# Mutating a Minibinder Against a Sulfotransferase

The target is a sulfotransferase from a Chloroflexota bacterium.

Target sequence: MSGTSKVVERVGRLLRGGRNARAAAPSGKPAEVPEGWQVGPPDFVGVGTARSGTTWWDELIHEHPAVRRTATVPKEVHFFDRFWDGSWSDAEIGRYHGFFARPPGSKAGEWTPGYMVDFWVPALLRRAAPDARLLVMLRDPVERFRSGVTLTENRPNLSWTPRAAANGGFQRGCYADQLMRLWTVFPRDQVIILLYEECVADPRRQLRRTFEFLGLDPAAADRIDVHRRVNESRTAKVVLSREQRAALARAYALENARLADALPEIDLSRWTTAVTALGGPAA

Starting minibinder: SVREGNREVLARGAVRAKDLGMTPDEMTRAMIDRARERIASGELSDDDVELLQQFIAFAEASL

Computed backbone of the complex, before any changes:
Amino acid sequence: MSGTSKVVERVGRLLRGGRNARAAAPSGKPAEVPEGWQVGPPDFVGVGTARSGTTWWDELIHEHPAVRRTATVPKEVHFFDRFWDGSWSDAEIGRYHGFFARPPGSKAGEWTPGYMVDFWVPALLRRAAPDARLLVMLRDPVERFRSGVTLTENRPNLSWTPRAAANGGFQRGCYADQLMRLWTVFPRDQVIILLYEECVADPRRQLRRTFEFLGLDPAAADRIDVHRRVNESRTAKVVLSREQRAALARAYALENARLADALPEIDLSRWTTAVTALGGPAA
Amino acid sequence: SVREGNREVLARGAVRAKDLGMTPDEMTRAMIDRARERIASGELSDDDVELLQQFIAFAEASL
């Protein structure tokens, strides 16, 4: 391999890489297709957001008897991550579909929370799965930030968090920009918006709503154990001081106001940041 | 050479920018921002940091 080729590969790897980068290949393997099963575009794709309870909700969705996936296909396929450099070709559509084998009458999907924040992904997802029902779980962006920096650094307070990790954690909670970008590609009625705090408060009602959105029998929600492992974590979480929380709440205020304007049907009153976004004193 | 490799990285990015709805300069700026984020992560060796710093300098000069 020439010296120029080694530089190209190394710089490319460094730009794609990092512990938070998952991008070189999809997670898991395409299904071996059992006799009588069919491969096709996913029926649903969760696209956001990281650290907002998406693993819990994906597990509940897969408790539905009409939702199937094979053992080699994980919750998070990360199929589109590597295409930020424009390397996509339409041959990739068939490769993506290969992850979604299911019997006739069943539904299949994935939930990769990074798809919504990755600016190149919605357009590619539209090419690969134009009719997929999209799921978005939102969480109080201050709590999402705390969970995200805890995961990245595994440290007890914010003062040692690298600047880039703090900025990245903040940006992932700027939901209005991400949703506006998503809605330039997918109709609003093709996207369900769930609030983590509402799902925690009344998980069975929200699961029925989710099943109805997916075209699944909502009565199945009555037979599912919705309370299993909601908040299990072994990692000590970053402690945010009152002042740090207030600063984050002020920093999110414009985004939360824009979110409320874009989603008037959503009640953000369970978010501590919603209070400061509505009532901060004028300068 | 490192200079020739960095030119090729930018050229590949520019060719693919159209699939993302971006101009070549927008892609170059996005790549610079990403390289700075990687350096700031604290995850990279000194040699990798130096390589990305050379990339940033080359890419900024091309705008």

All structures and binding outcomes here are computed predictions, not measurements.

## Trial 1: arginine 16 to methionine, arginine 38 to phenylalanine

The binder's Arg16, in helix 1, rests against target Asp85, while its Arg38, in helix 2, hydrogen-bonds to the backbone of target Leu14 and Gly17. The predicted affinity conferred by these mutations trails that of the starting design, which remains the incumbent.

No reliable binding arrangement emerges. Neither replacement side chain can donate a hydrogen bond, which may matter, but their effects cannot be separated.

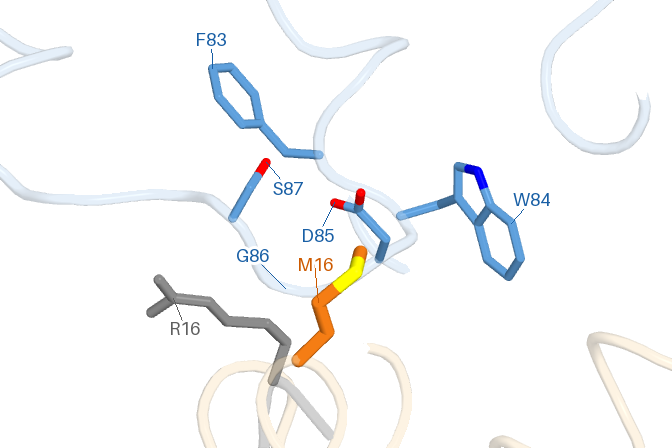
Arginine 16 to methionine, overlaid on the earlier pose near target Phe83, Trp84 and Asp85, with the old side chain gray, the new one orange and target residues blue. Throughout, dashed lines are the polar contacts of just the one model drawn; the text goes by what most predictions agree on, which may be fewer bonds.

## Trial 2: arginine 3 to glutamate, aspartate 19 to glutamate

Neither of these helix 1 residues keeps a steady hold on the target. Following the mutations, the binder is predicted to bind about as strongly as before, and the incumbent stays.

The binder shifts, bringing its Arg34 against target Arg19, but neither glutamate finds a partner.

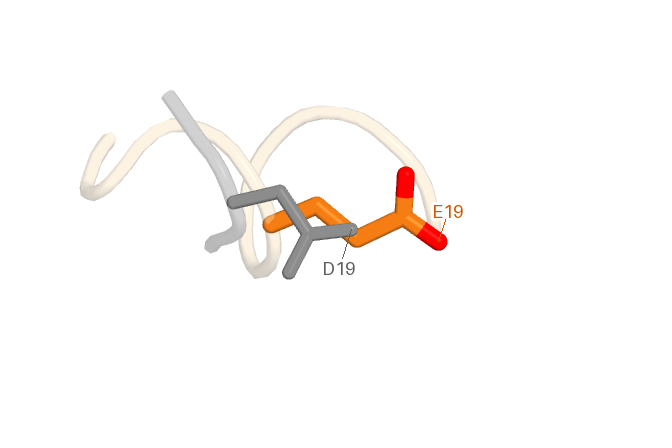
Aspartate 19 to glutamate, with no target residue near enough to draw.

## Trial 3: glutamate 37 to alanine

Glu37, in the binder's helix 2, only grazes target Ala164. The mutation is likely a wash for predicted binding and is not kept.

The pose moves, and alanine makes no lasting contact. The glutamate apparently contributes little.

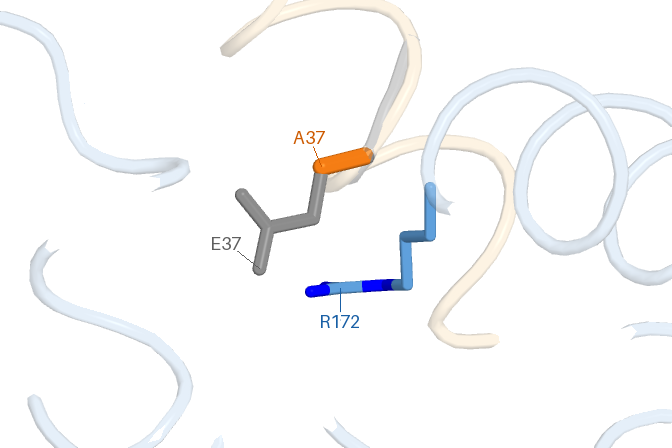
Glutamate 37 to alanine, beside target Arg172.

## Trial 4: threonine 28 to alanine, aspartate 33 to alanine

Both residues lie in helix 2, without stable target contacts. Predicted affinity for the variant stays about the same, so the incumbent stands.

Although the binder repositions, neither alanine engages the target, suggesting that these polar groups are dispensable here.

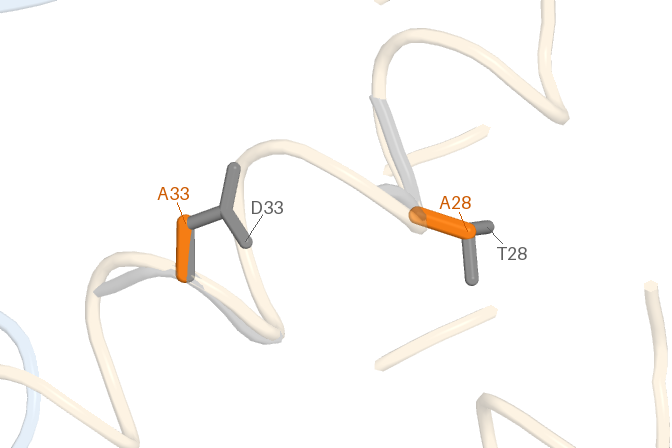
Threonine 28 to alanine and aspartate 33 to alanine, with no target residue in drawing range.

## Trial 5: leucine 20 to methionine

Leu20, in the binder's helix 1, has no consistent target partner. The computed affinity conferred by methionine roughly equals that of the incumbent, and leucine stays.

The pose changes, but the more flexible side chain likewise finds no steady contact.

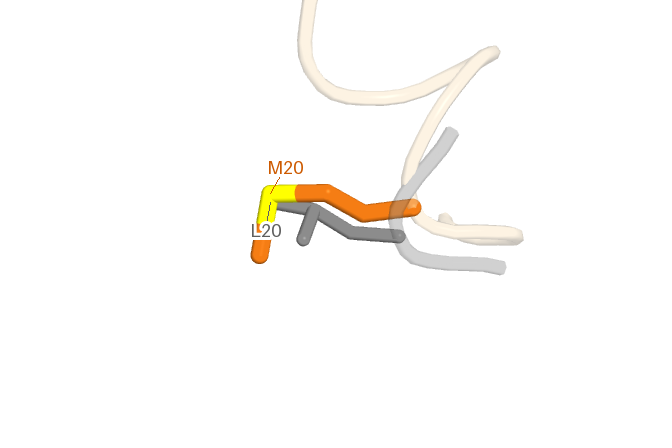
Leucine 20 to methionine, with no target residue close enough to show.

## Trial 6: arginine 12 to leucine, aspartate 19 to asparagine

In helix 1, the binder's Arg12 lies against target Val8, while its Asp19 is unengaged. Following these mutations, modelled binding is about as strong as before, and neither is kept.

In a shifted pose, Leu12 merely brushes target Val8 and Asn19 remains free. The original contact at position 12 seems to count for little.

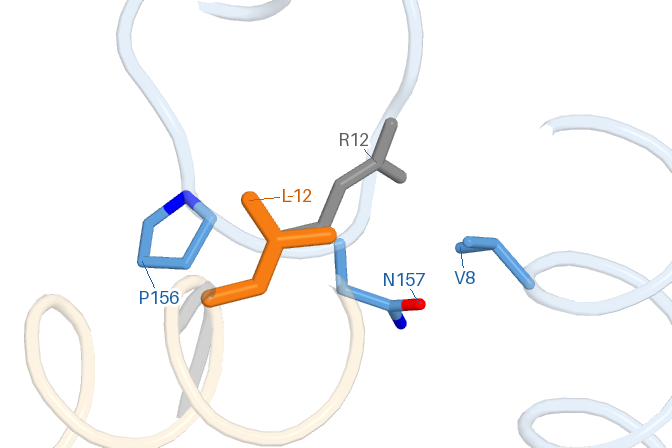
Arginine 12 to leucine, near target Val8, Pro156 and Asn157.

## Trial 7: glutamate 37 to phenylalanine

The incumbent's Glu37 has only its glancing contact with target Ala164. The mutation is likely a large improvement in predicted binding, and the variant becomes the incumbent.

Phe37 packs against target Val117 and Gln171, and its backbone hydrogen-bonds to the latter. The binder resettles: its Leu20 meets target Leu124, its Ala30 meets target Phe119, and its Asp19 backbone bonds to target Arg127, although its Arg34 loses a bond to target Gly17. Since alanine at position 37 makes little difference, the gain probably comes from adding a broad nonpolar ring rather than removing a charge.

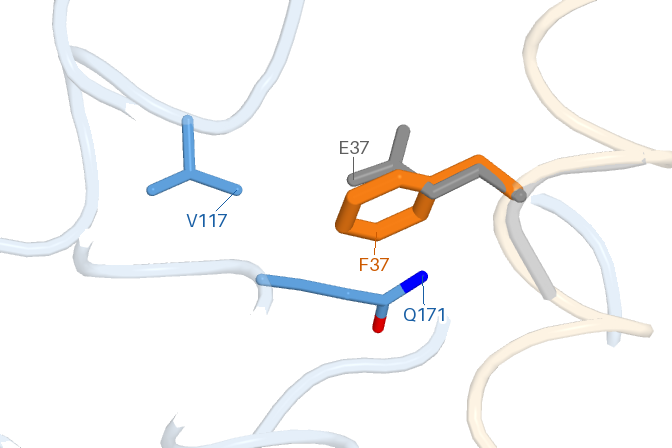
Glutamate 37 to phenylalanine, with target Val117 and Gln171.

## Trial 8: arginine 38 to glutamine, leucine 52 to lysine

The binder's Arg38 hydrogen-bonds to the backbone of target Leu14 and lies along Leu15 and Gly17. Its Leu52, in helix 3, touches both of those leucines. Predicted affinity for the variant goes down sharply, and the incumbent stays.

The complex cannot be placed with confidence. Glutamine shortens the reach of a hydrogen-bond donor, and lysine brings charge to a greasy patch; either could be responsible.

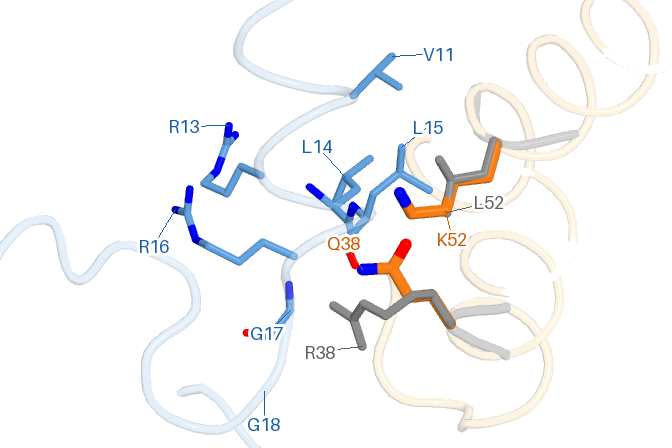
Arginine 38 to glutamine and leucine 52 to lysine, overlaid on the earlier pose near target Leu14, Leu15 and Gly17.

## Trial 9: alanine 30 to phenylalanine

Ala30, in the binder's helix 2, sits against target Phe119. The predicted affinity conferred by phenylalanine trails that of the incumbent by a wide margin, so alanine stays.

The new ring finds no steady contact. The binder moves, and helix 1 loses hydrogen bonds to target Phe83 and Arg127 and packing against Trp120. The site probably has room only for a small side chain.

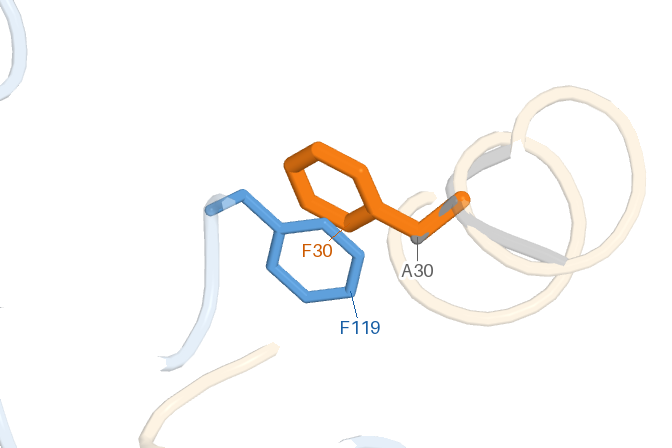
Alanine 30 to phenylalanine, beside target Phe119.

## Trial 10: arginine 16 to lysine, aspartate 47 to glutamate

The binder's Arg16 now hydrogen-bonds to the backbone of target Phe83, while its Asp47, in helix 3, scarcely reaches target Arg10. Following these mutations, the binder is predicted to bind more strongly, and it becomes the incumbent.

Lys16 bonds to the backbone of target Phe83 and Gly86 and packs against Phe83 and Trp84. Glu47, one carbon longer than aspartate, forms a salt bridge with target Arg10. The binder's Ala40 backbone also bonds to target Asn167. Both mutations keep their charge while apparently improving fit, and either may supply the gain.

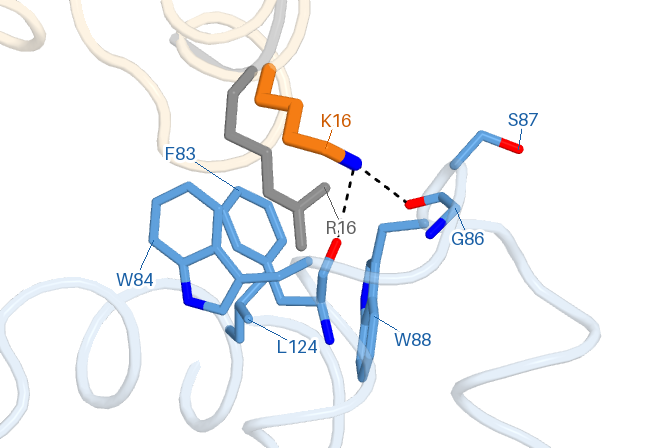
Arginine 16 to lysine, among target Phe83, Trp84 and Gly86.

## Trial 11: aspartate 19 to glutamate, serine 41 to phenylalanine

The binder's Asp19 now touches target Trp88 and holds Arg127 through a salt bridge and a backbone hydrogen bond. Its Ser41, in helix 2, skims target Arg163, Ala164, Asn167, Gly168 and Gln171. The pair is likely a major setback for predicted binding and is discarded.

No dependable pose results. Phenylalanine may crowd a close approach, or glutamate may disturb the salt bridge. Its tolerance in trial 2 says little, since position 19 was then unengaged.

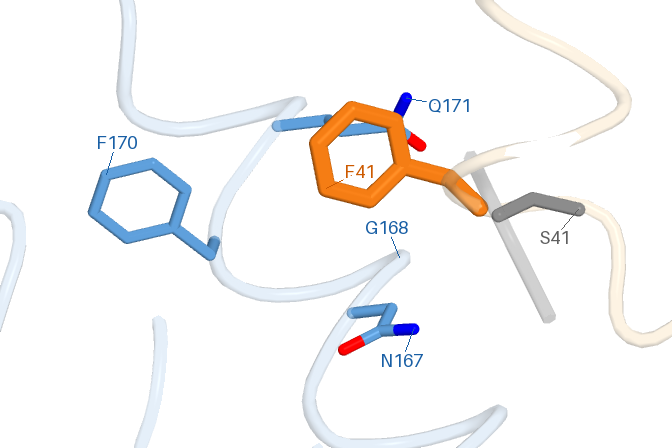
Serine 41 to phenylalanine, overlaid on the earlier pose near target Asn167, Gly168, Phe170 and Gln171.

## Trial 12: glutamate 26 to glutamine

Glu26, in the binder's helix 2, has no regular contact with the target. Predicted affinity for the variant goes down, and glutamate stays.

Glutamine is equally unengaged. The binder's Phe37 and Ala40 lose their backbone bonds to target Gln171 and Asn167, though Ala40 gains packing against Gln171. The contacts do not explain this distant effect.

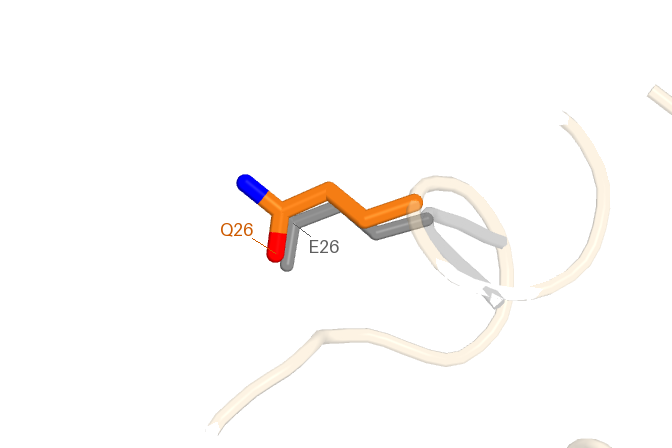
Glutamate 26 to glutamine, with no target residue near enough to appear.

## Trial 13: alanine 40 to isoleucine, leucine 51 to alanine

The binder's Ala40, in helix 2, bonds through its backbone to target Asn167, and its Leu51, in helix 3, rests on target Arg10 and Val11. The computed affinity conferred by these mutations falls far below that of the incumbent, which stays.

Ile40 meets target Ala165 instead, and Ala51 hardly reaches the leucine's partners. As the binder shifts, helix 1 loses links to target Phe83, Trp88 and Arg127. Added bulk at 40, lost packing at 51, or both may unseat it.

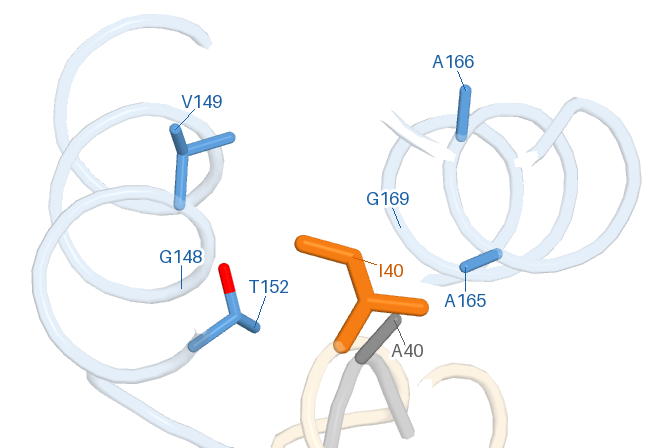
Alanine 40 to isoleucine, near target Thr152, Ala165 and Ala166.

## Trial 14: glutamate 8 to isoleucine

Glu8, in the binder's helix 1, leans on target Val8. Following the mutation, the binder is expected to bind more weakly, so glutamate stays.

Isoleucine keeps that contact, but the binder's Glu4 trades its hydrogen bond to target Thr4 for simple packing. Its Arg12 and Asp19 lose touch with target Val8 and Trp88, respectively. The branched side chain may disturb how the helix sits.

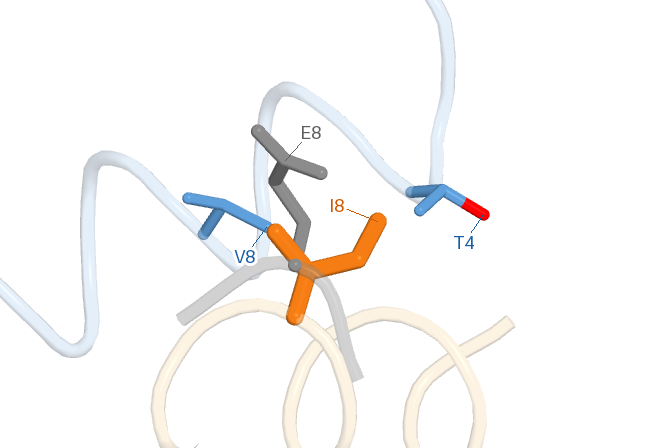
Glutamate 8 to isoleucine, with target Thr4 and Val8.

## Trial 15: serine 41 to glutamate, glutamate 43 to tyrosine

The binder's Ser41 lightly touches the target around Asn167 and Gln171, and its Glu43, in the loop after helix 2, lies against target Ala164. The pair is likely an improvement in predicted binding and joins the incumbent.

Glu41 forms a salt bridge with target Arg172. Tyr43 packs against target Ala166 and Asn167 and hydrogen-bonds to the Ala166 backbone. The binder's Asp19 and Ala40 gain packing against target Phe83 and Gln171, respectively, while its Phe37 and Ala40 lose their backbone bonds. Charge pairing and aromatic packing plausibly outweigh those losses, though neither mutation is tested alone.

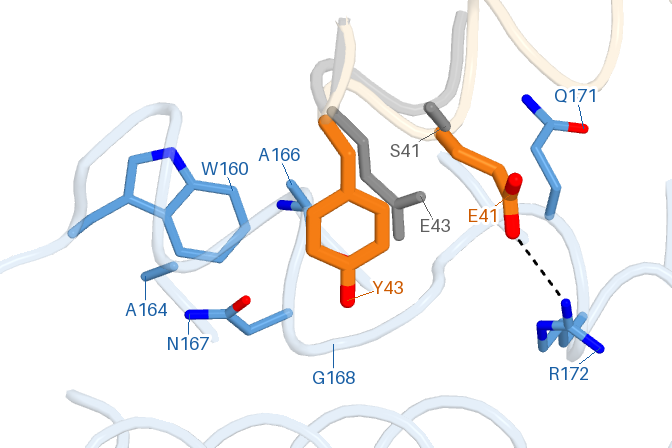
Serine 41 to glutamate and glutamate 43 to tyrosine, near target Ala166, Asn167 and Arg172.

## What the target wants

The best design carries Lys16, Phe37, Glu41, Tyr43 and Glu47. It is predicted to bind far more strongly than the starting design, through a confidently modelled interface.

Final sequence: SVREGNREVLARGAVKAKDLGMTPDEMTRAMIDRARFRIAEGYLSDEDVELLQQFIAFAEASL

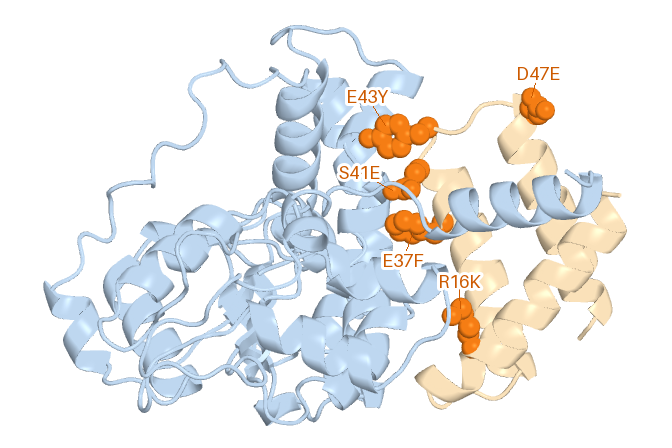
The whole final complex, with the target pale blue, the binder pale orange and side chains that differ from the start as orange spheres.

The predictions most clearly favor an aromatic ring at binder position 37, against target Val117 and Gln171, and a small residue at 30, facing target Phe119. The binder's Leu51, Leu52 and Phe55 cover the target's nonpolar Val11, Leu14 and Leu15, while its Leu20 and Met27 meet the patch containing target Phe83, Trp84, Phe119 and Trp120.

Around this packing, the predictions favor hydrogen-bond donors aimed at the target's backbone: Lys16, Arg34, Arg38 and Tyr43. They also favor acids opposite target arginines, with binder Asp19 facing Arg127, Glu41 facing Arg172, and Glu47 and Asp48 facing Arg10. Support for these choices comes from modelled contacts and paired mutations.

They disfavor phenylalanine at binder position 30, isoleucine at 8 and glutamine at 26. More tentatively, because the evidence comes from pairs, they argue against replacing Arg38, shrinking Leu51, putting charge at 52 or placing bulky hydrophobic side chains at 40 and 41.